# Designing a minibinder against the Fusobacterium pEK499-p136 HEPN domain-containing protein

Target sequence: MEYPITKVEQEFFKRTFKLAERYKEFDYDVTFLINCLYGIIIVAQSNFYSSLAFKFGKNIEGVNYKKNGEEVELRNVKLRHLLTIFRNSLAHFGDMREGENYGRDNIKFESTPLNEIGKIKFKNKSGKAEIEFNSSKSLFLFIEELEKLFKDKRIIY

Starting binder sequence: MTKKELYKEDAEHYAGNLVLLKIQIDDIRKKIKKAKGKKKKELEDDLEETKQIYKNVLSFYKWFASQ

The predicted pose of the binder on its target:
Amino acid sequence: MEYPITKVEQEFFKRTFKLAERYKEFDYDVTFLINCLYGIIIVAQSNFYSSLAFKFGKNIEGVNYKKNGEEVELRNVKLRHLLTIFRNSLAHFGDMREGENYGRDNIKFESTPLNEIGKIKFKNKSGKAEIEFNSSKSLFLFIEELEKLFKDKRIIY
Amino acid sequence: MTKKELYKEDAEHYAGNLVLLKIQIDDIRKKIKKAKGKKKKELEDDLEETKQIYKNVLSFYKWFASQ
């Protein structure tokens, strides 16, 4: 069977999802889950981005998606669009030269992780689409659903 | 596990991300050499975004590794 990612990437994803289950053990649990998201998003975008046009397919408690200021059900959002929002926020949160602050609400992404985590917000480049997580638990549930989707769509074993 | 051991584990995962990012940066650079016009510009934008992600992940790695 041909998968869109390599065996090394498969093992990295498997380890990443397994580690995410332990997020409560970490003092900087949101930052740790962001670490997990980096690995997932980086691999997904570079190797098989076009194959992720399918919808997320599930609403998750504590996860809110907005487009143009209006709430949209998460289950109806294409996965590649969600991953683009994460990539935009994670790429640009450390560049403060223009005052942009993708994913900065309640999180520092520079050299110092945040000690106090409330809501976590990610925005695309235009700022017109955003996804918000109410807690580390809601972020973990989103990551857990990503694993199920990746298995269902035969992206990972 | 102690906090120090957990921070080391977190740092090791960031290190794994850095390895993957380096591979991606190298791959994008190879594609840029073969590309022209609009495709080349798209790849150059991709490379810059990937390099920015690398810098951010490296910052997290250094912090957790130094604890």

All structures and shifts in binding described here were predicted computationally, and none was confirmed by measurement.

## Variant 1: D10N+F60M

Tighter binding than the starting design was computed for D10N+F60M. Like the aspartate before it, binder Asn10 touched target Phe32 and hydrogen-bonded to Asn35, but it also bonded to target Tyr23. An amide can donate hydrogen bonds as well as accept them, which may suit this site. On the binder's second helix, Met60 lay against target Tyr38, whereas Phe60 had met Thr31 and Phe93.

The binder also shifted, bringing its Leu6 and Tyr7 onto target Phe32 and losing its links to target Asp27. Both changes entered the baseline, the best design so far.

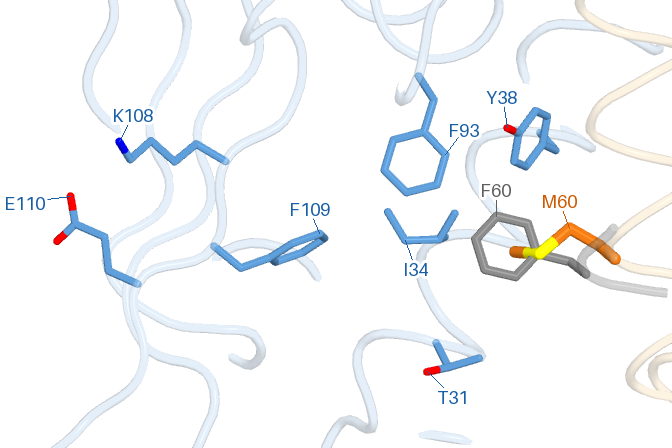
F60M near target Thr31, Tyr38 and Phe93, with the old side chain gray, the new one orange and target residues blue. Here and below, any dashes link polar atoms that lie close in one sampled model; a bond that most other predictions lack is treated as absent in the text.

## Variant 2: H13Q+V57Y

This variant was predicted to associate far less readily than the baseline. Binder His13 had hydrogen-bonded to target Thr16 and touched Leu19, while binder Val57 had no consistent partner. The variant could not be placed reliably, so contacts did not explain the loss.

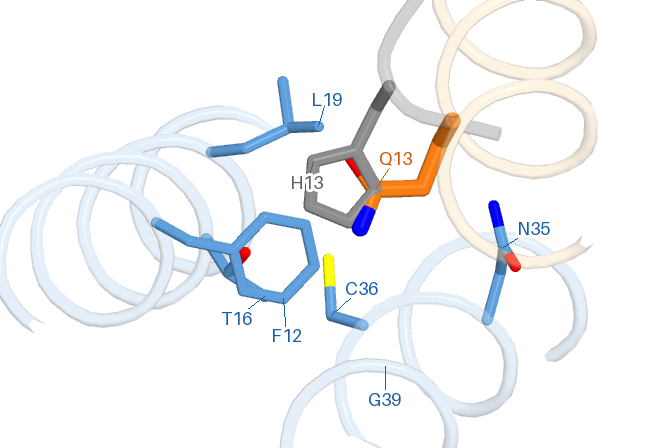
H13Q beside target Thr16, Leu19 and Asn35.

## Variant 3: E9L+Q24E+F64K

The predicted effect of E9L+Q24E+F64K was strongly detrimental. Binder Glu9 had formed a salt bridge with target Arg22, binder Gln24 had bonded to the target backbone at Ile42 and Ala44, and binder Phe64 had covered target Thr31 and Phe32. Altering charge at all three sites may have disrupted these contacts, but no dependable structure emerged to show it.

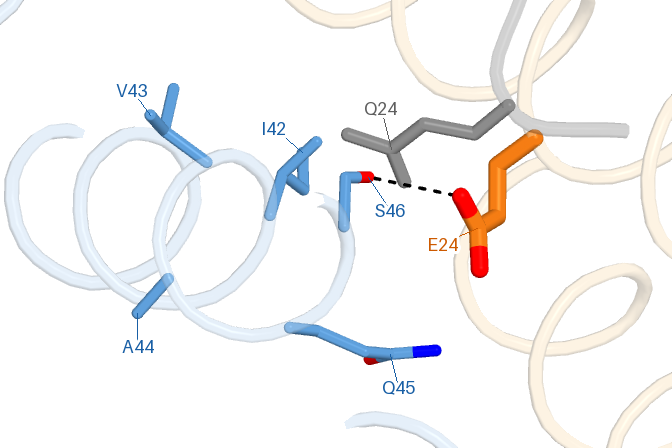
Q24E near target Ile42, Ala44 and Gln45.

## Variant 4: L6M+L20Y

With L6M+L20Y on the binder, predicted binding stayed about level with the baseline. Binder Met6 added target Arg22 to leucine's partners. Binder Tyr20 kept target Phe12 and Val43, reached Ile42 and hydrogen-bonded to the target's Glu9. Contacts lost at target Gln45 may have offset these gains, and neither change was kept.

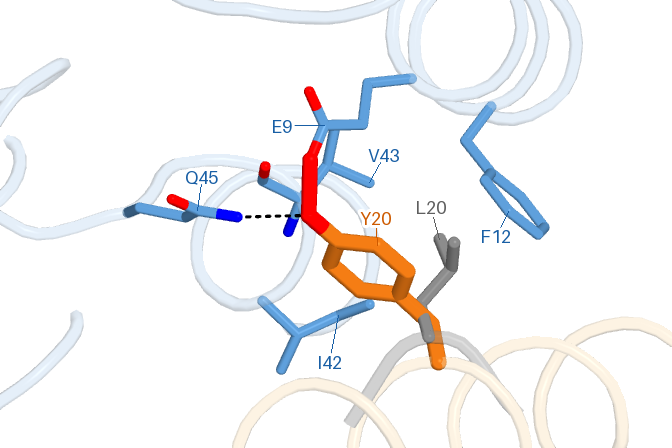
L20Y among target Glu9, Phe12, Ile42 and Val43.

## Variant 5: K31Y+E49R

Much weaker binding was computed for K31Y+E49R, with no reliable placement on the target. Binder Lys31 had hydrogen-bonded to target Gln45, and binder Glu49 had paired with target Arg87 and bonded to Asn88. Repulsion between the new arginine and Arg87 was a plausible cause, though it was not isolated.

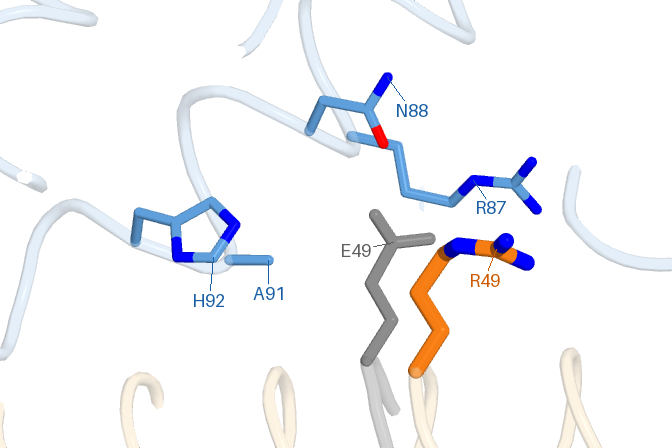
E49R beside target Arg87, Asn88 and Ala91.

## Variant 6: N10D+F64Y

The N10D+F64Y variant was expected to associate less readily than the baseline. Restoring binder Asp10 removed the hydrogen bond to target Tyr23, and binder Tyr64 only grazed target Tyr28 and Thr31, where phenylalanine had rested on Thr31 and Phe32. The binder shifted, regaining its salt bridge to target Asp27 while its Leu6 and Tyr7 left Phe32. This suggested that covering Phe32 mattered more than that bridge.

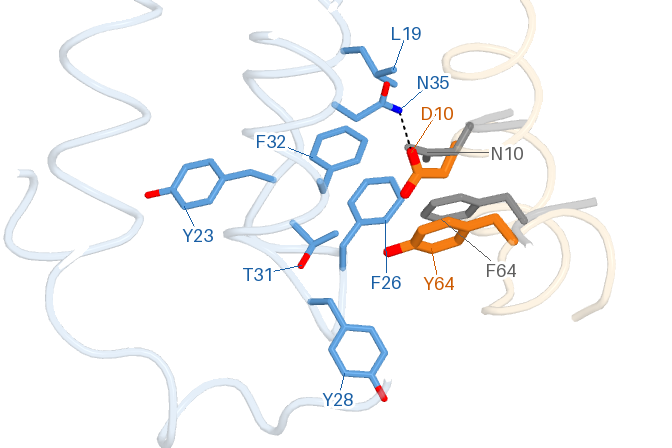
N10D+F64Y with target Tyr23, Thr31, Phe32 and Asn35.

## Variant 7: H13F+Y14S

The modelled effect of H13F+Y14S on binding was strongly favorable. Binder Phe13 gave up histidine's hydrogen bond to target Thr16 but spread across Arg15, Thr16, Leu19, Asn35 and Gly39, and its backbone bonded to Arg15. Binder Ser14 hydrogen-bonded to target Asn35, which tyrosine had simply leaned against.

A small side chain next to a broad ring may have let the first helix settle more snugly, although their contributions were not separated. Both changes joined the baseline.

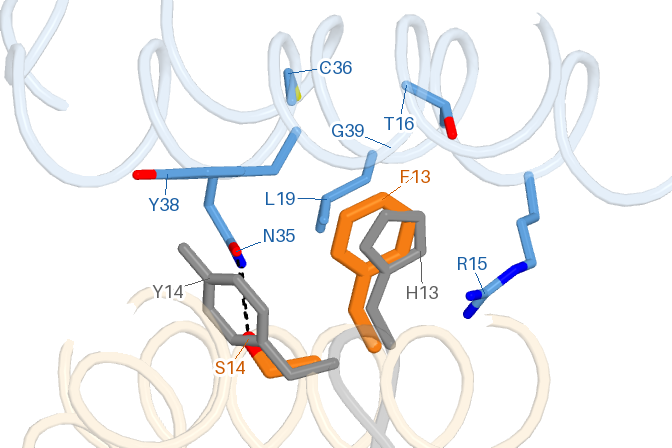
H13F+Y14S facing target Arg15, Thr16, Leu19 and Asn35.

## Variant 8: K22E+D27E+M60F

K22E+D27E+M60F left predicted binding essentially flat, and the baseline stood. Binder position 22 had no lasting contact before or after, and binder Glu27 only brushed target Gln45. Binder Phe60 retained methionine's contacts with target Ile34, Asn35 and Tyr38 and added Phe93, so either large hydrophobic residue seemed to fit.

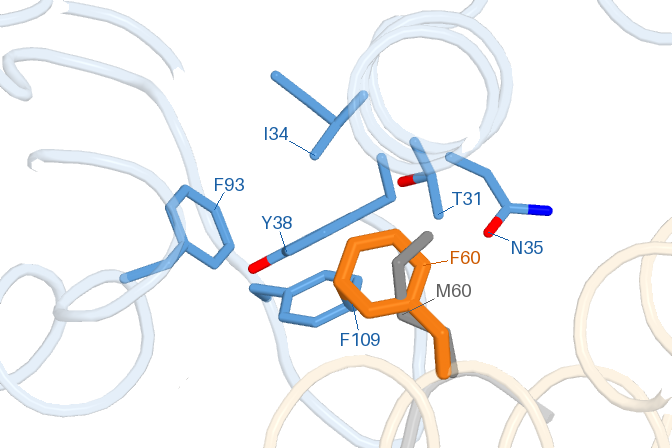
M60F near target Ile34, Asn35, Tyr38 and Phe93.

## Variant 9: L20F+D27E

Roughly unaltered binding was computed for L20F+D27E, and neither change was adopted. Binder Phe20 added target Glu9 and Val43 to leucine's contacts with Phe12 and Ile42, while binder Glu27 found no steady partner. As with tyrosine, a ring at position 20 touched more of the target without evident benefit.

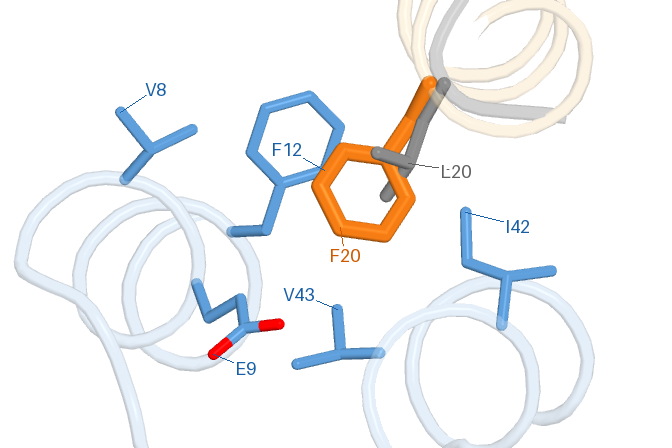
L20F among target Glu9, Phe12, Ile42 and Val43.

## Variant 10: T50N+I53G

This variant was predicted to associate much less readily than the baseline. Binder Ile53 had filled the space among target Tyr38, Ile41, Arg87 and Ala91, whereas glycine scarcely reached Ala91. Binder Asn50 also lost threonine's hydrogen bond to Arg87. Glycine probably left a cavity, and its flexibility may have weakened the helix.

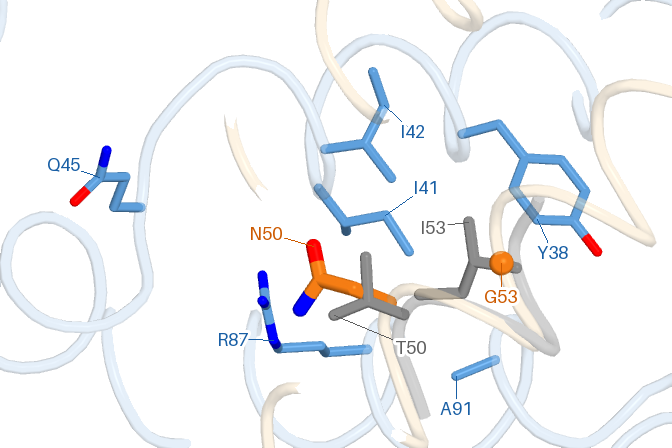
T50N+I53G opposite target Tyr38, Ile41, Arg87 and Ala91.

## Variant 11: N10Y+M60V

The computed effect of N10Y+M60V was severely detrimental. Binder Tyr10 reached target Leu19 and Cys36 but lost the bond to Tyr23, and nearby binder Phe13 lost its bond to target Arg15. Binder Val60 no longer reached target Ile34 or Tyr38. One side chain may have been too bulky and the other too short.

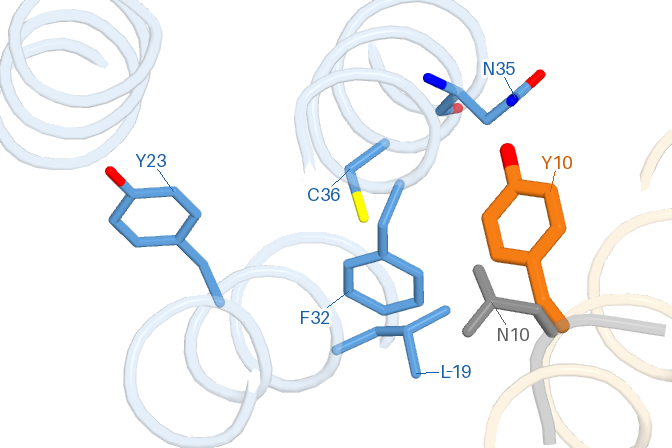
N10Y near target Leu19, Tyr23, Phe32 and Asn35.

## Variant 12: E49I+N56L

With E49I+N56L on the binder, predicted binding fell below the baseline. Binder Ile49 still touched target Arg87 but lost the salt bridge and the bond to Asn88. Binder Leu56 offered only packing where asparagine had hydrogen-bonded to target Tyr38 and the backbone of Leu90 and Ala91. Nonpolar contact apparently could not replace this whole polar network.

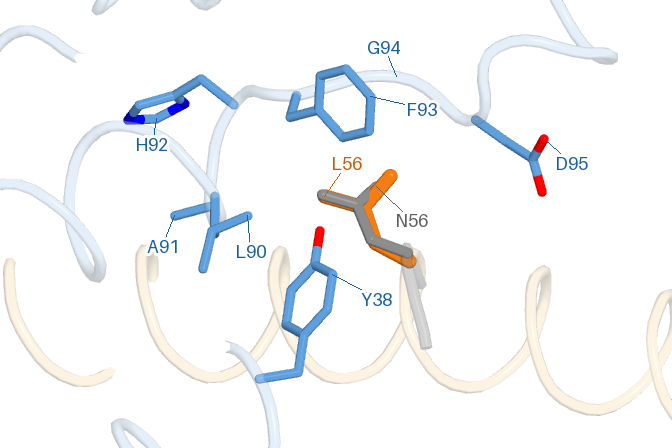
N56L beside target Tyr38, Leu90, Ala91 and Phe93.

## Variant 13: Q52I+W63E

Weaker binding was computed for Q52I+W63E. Binder Ile52 touched target Ala91 just as glutamine had, but binder Glu63 lost tryptophan's contact with target Thr31. The bond from binder Asn56 to target Tyr38 also disappeared. Losing the ring seemed the likelier cause, though neither change was tested alone.

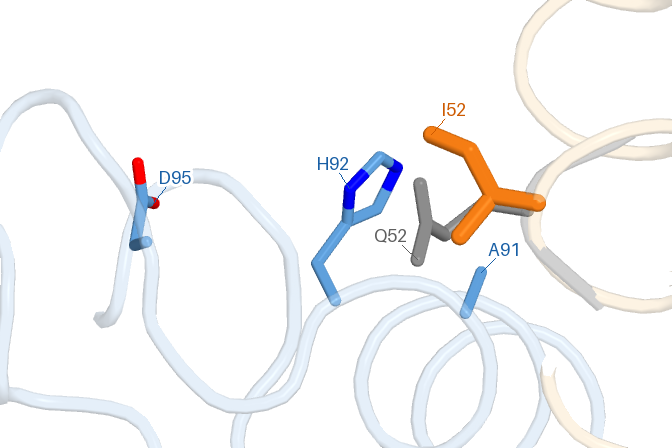
Q52I near target Ala91, His92 and Asp95.

## Variant 14: E49L+Q52N

The E49L+Q52N variant was expected to associate about as readily as the baseline, which was retained. Binder Asn52 stayed on target Ala91, and binder Leu49 rested against target Arg87 without glutamate's polar bonds. That salt bridge therefore looked dispensable, pointing to N56L, or to isoleucine's different shape at 49, as the trouble in variant 12.

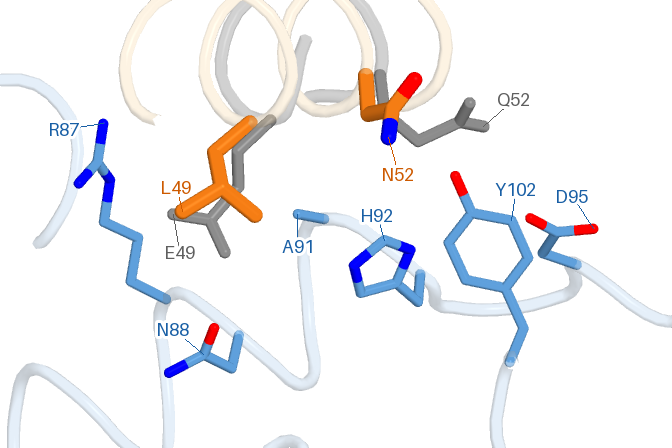
E49L+Q52N facing target Arg87, Asn88 and Ala91.

## Variant 15: L6K+F13E+Q24K

The predicted effect of L6K+F13E+Q24K was highly detrimental. Binder Leu6 had nestled among target Arg22, Tyr23, Phe26 and Phe32; lysine kept only Phe26 and bonded to the Glu25 backbone. Binder Glu13 and Lys24 formed salt bridges with target Arg15 and Glu9, respectively. These apparently could not make up for the packing lost along the first helix.

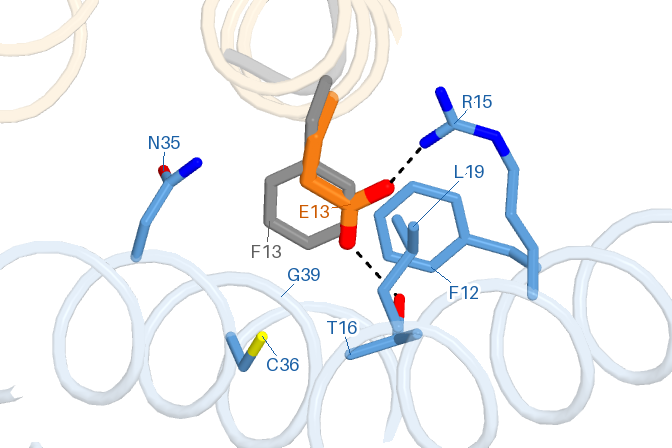
F13E near target Phe12, Arg15, Thr16 and Leu19.

## Variant 16: Q24W+Q52N

Q24W+Q52N left modelled binding near the baseline and was not carried forward. Binder Trp24 preserved glutamine's bond to the backbone of target Ile42 and added contacts with Glu9, Val43, Ala44 and Gln45. Binder Asn52 again touched target Ala91. The contacts did not explain why the added packing brought no gain.

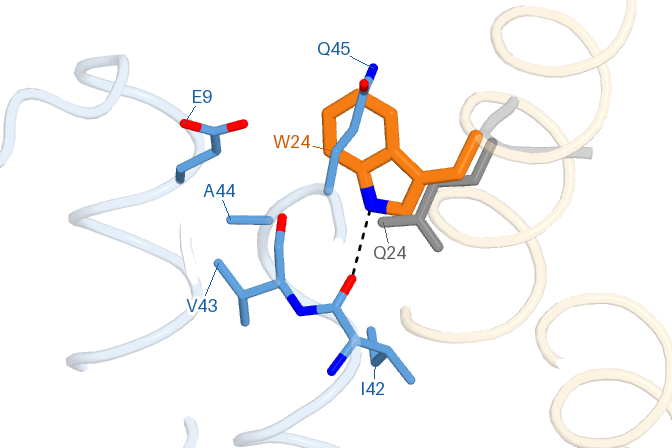
Q24W beside target Glu9, Ile42, Val43 and Gln45.

## Variant 17: F13E+Q24R+W63Y

Tighter binding was computed for F13E+Q24R+W63Y, and all three changes entered the baseline. Binder Glu13 traded some of phenylalanine's packing for a salt bridge to target Arg15 and a hydrogen bond to Thr16. Binder Arg24 exchanged the bond to target Ile42 for a salt bridge to the target's Glu9, and binder Tyr63 kept a ring on target Thr31.

Variant 15 had made equivalent bridges, which left L6K as the leading suspect there. Matching the target's charges plausibly helped once binder Leu6 was preserved.

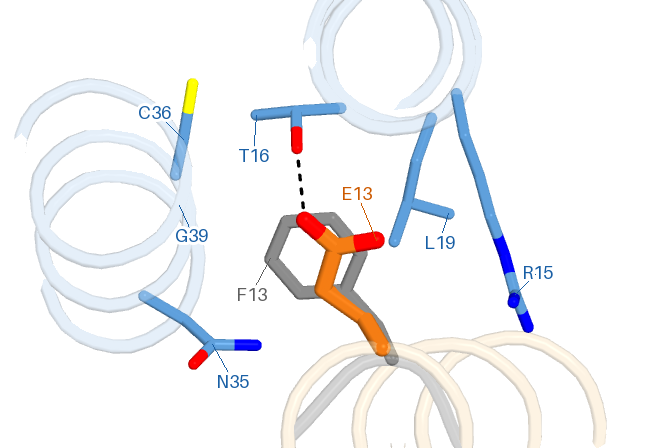
F13E with target Arg15, Thr16, Leu19 and Asn35.

## Variant 18: L6K+G16E+Y63D

This variant was predicted to associate far less readily than the baseline, and it gave no trustworthy complex. Charges replaced binder Leu6, which had lain against target Arg22, Phe26 and Phe32, binder Gly16, just within reach of target Phe12, and binder Tyr63, on target Thr31. The loss echoed earlier results with charges at positions 6 and 63, but no single change could be blamed.

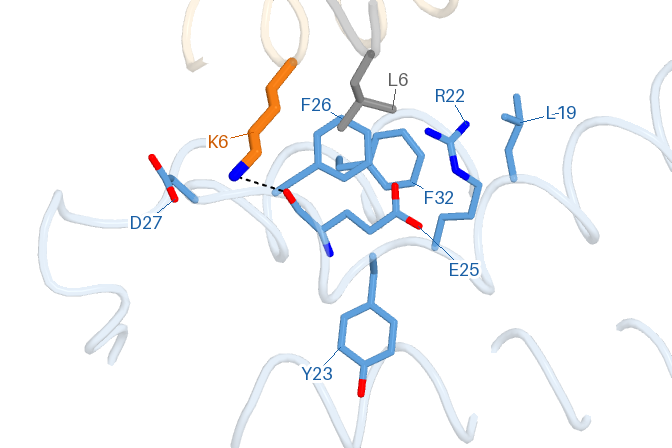
L6K among target Arg22, Tyr23, Phe26 and Phe32.

## The final design

The best design was variant 17, which carried D10N+H13E+Y14S+Q24R+F60M+W63Y relative to the start. Its interface was modelled with confidence, and its predicted binding was far better than the starting design's.

Final binder sequence: MTKKELYKENAEESAGNLVLLKIRIDDIRKKIKKAKGKKKKELEDDLEETKQIYKNVLSMYKYFASQ

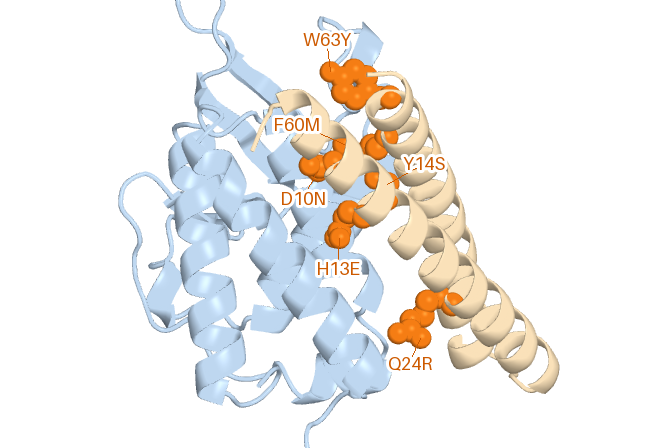
The whole final complex, with the target pale blue, the binder pale orange and side chains that differ from the start as orange spheres.

## What this target wants from a binder

On the binder's first helix, the predictions favored a hydrophobic residue at 6 against target Phe26 and Phe32, with compact polar Asn10 and Ser14 bonding to target Asn35. Binder position 13 accepted either a broadly packing phenylalanine or a glutamate paired with target Arg15. The best combination joined that glutamate with binder Arg24, opposite target Glu9. Leucine sufficed at 20.

On the second helix, they favored binder Ile53 and a large hydrophobic residue at 60 around target Tyr38, hydrogen bonds from binder Thr50 and Asn56, and an aromatic residue at 63 with phenylalanine at 64 over target Thr31. Binder position 52 tolerated asparagine, and 49 tolerated leucine.

The predictions argued against charges at binder positions 6, 63 and 64, arginine at 49, tyrosine at 10 and smaller side chains at 53 or 60. Extra aromatic bulk at 20 or 24 brought no clear gain. Because the changes were always made in groups, each of these preferences remained an inference.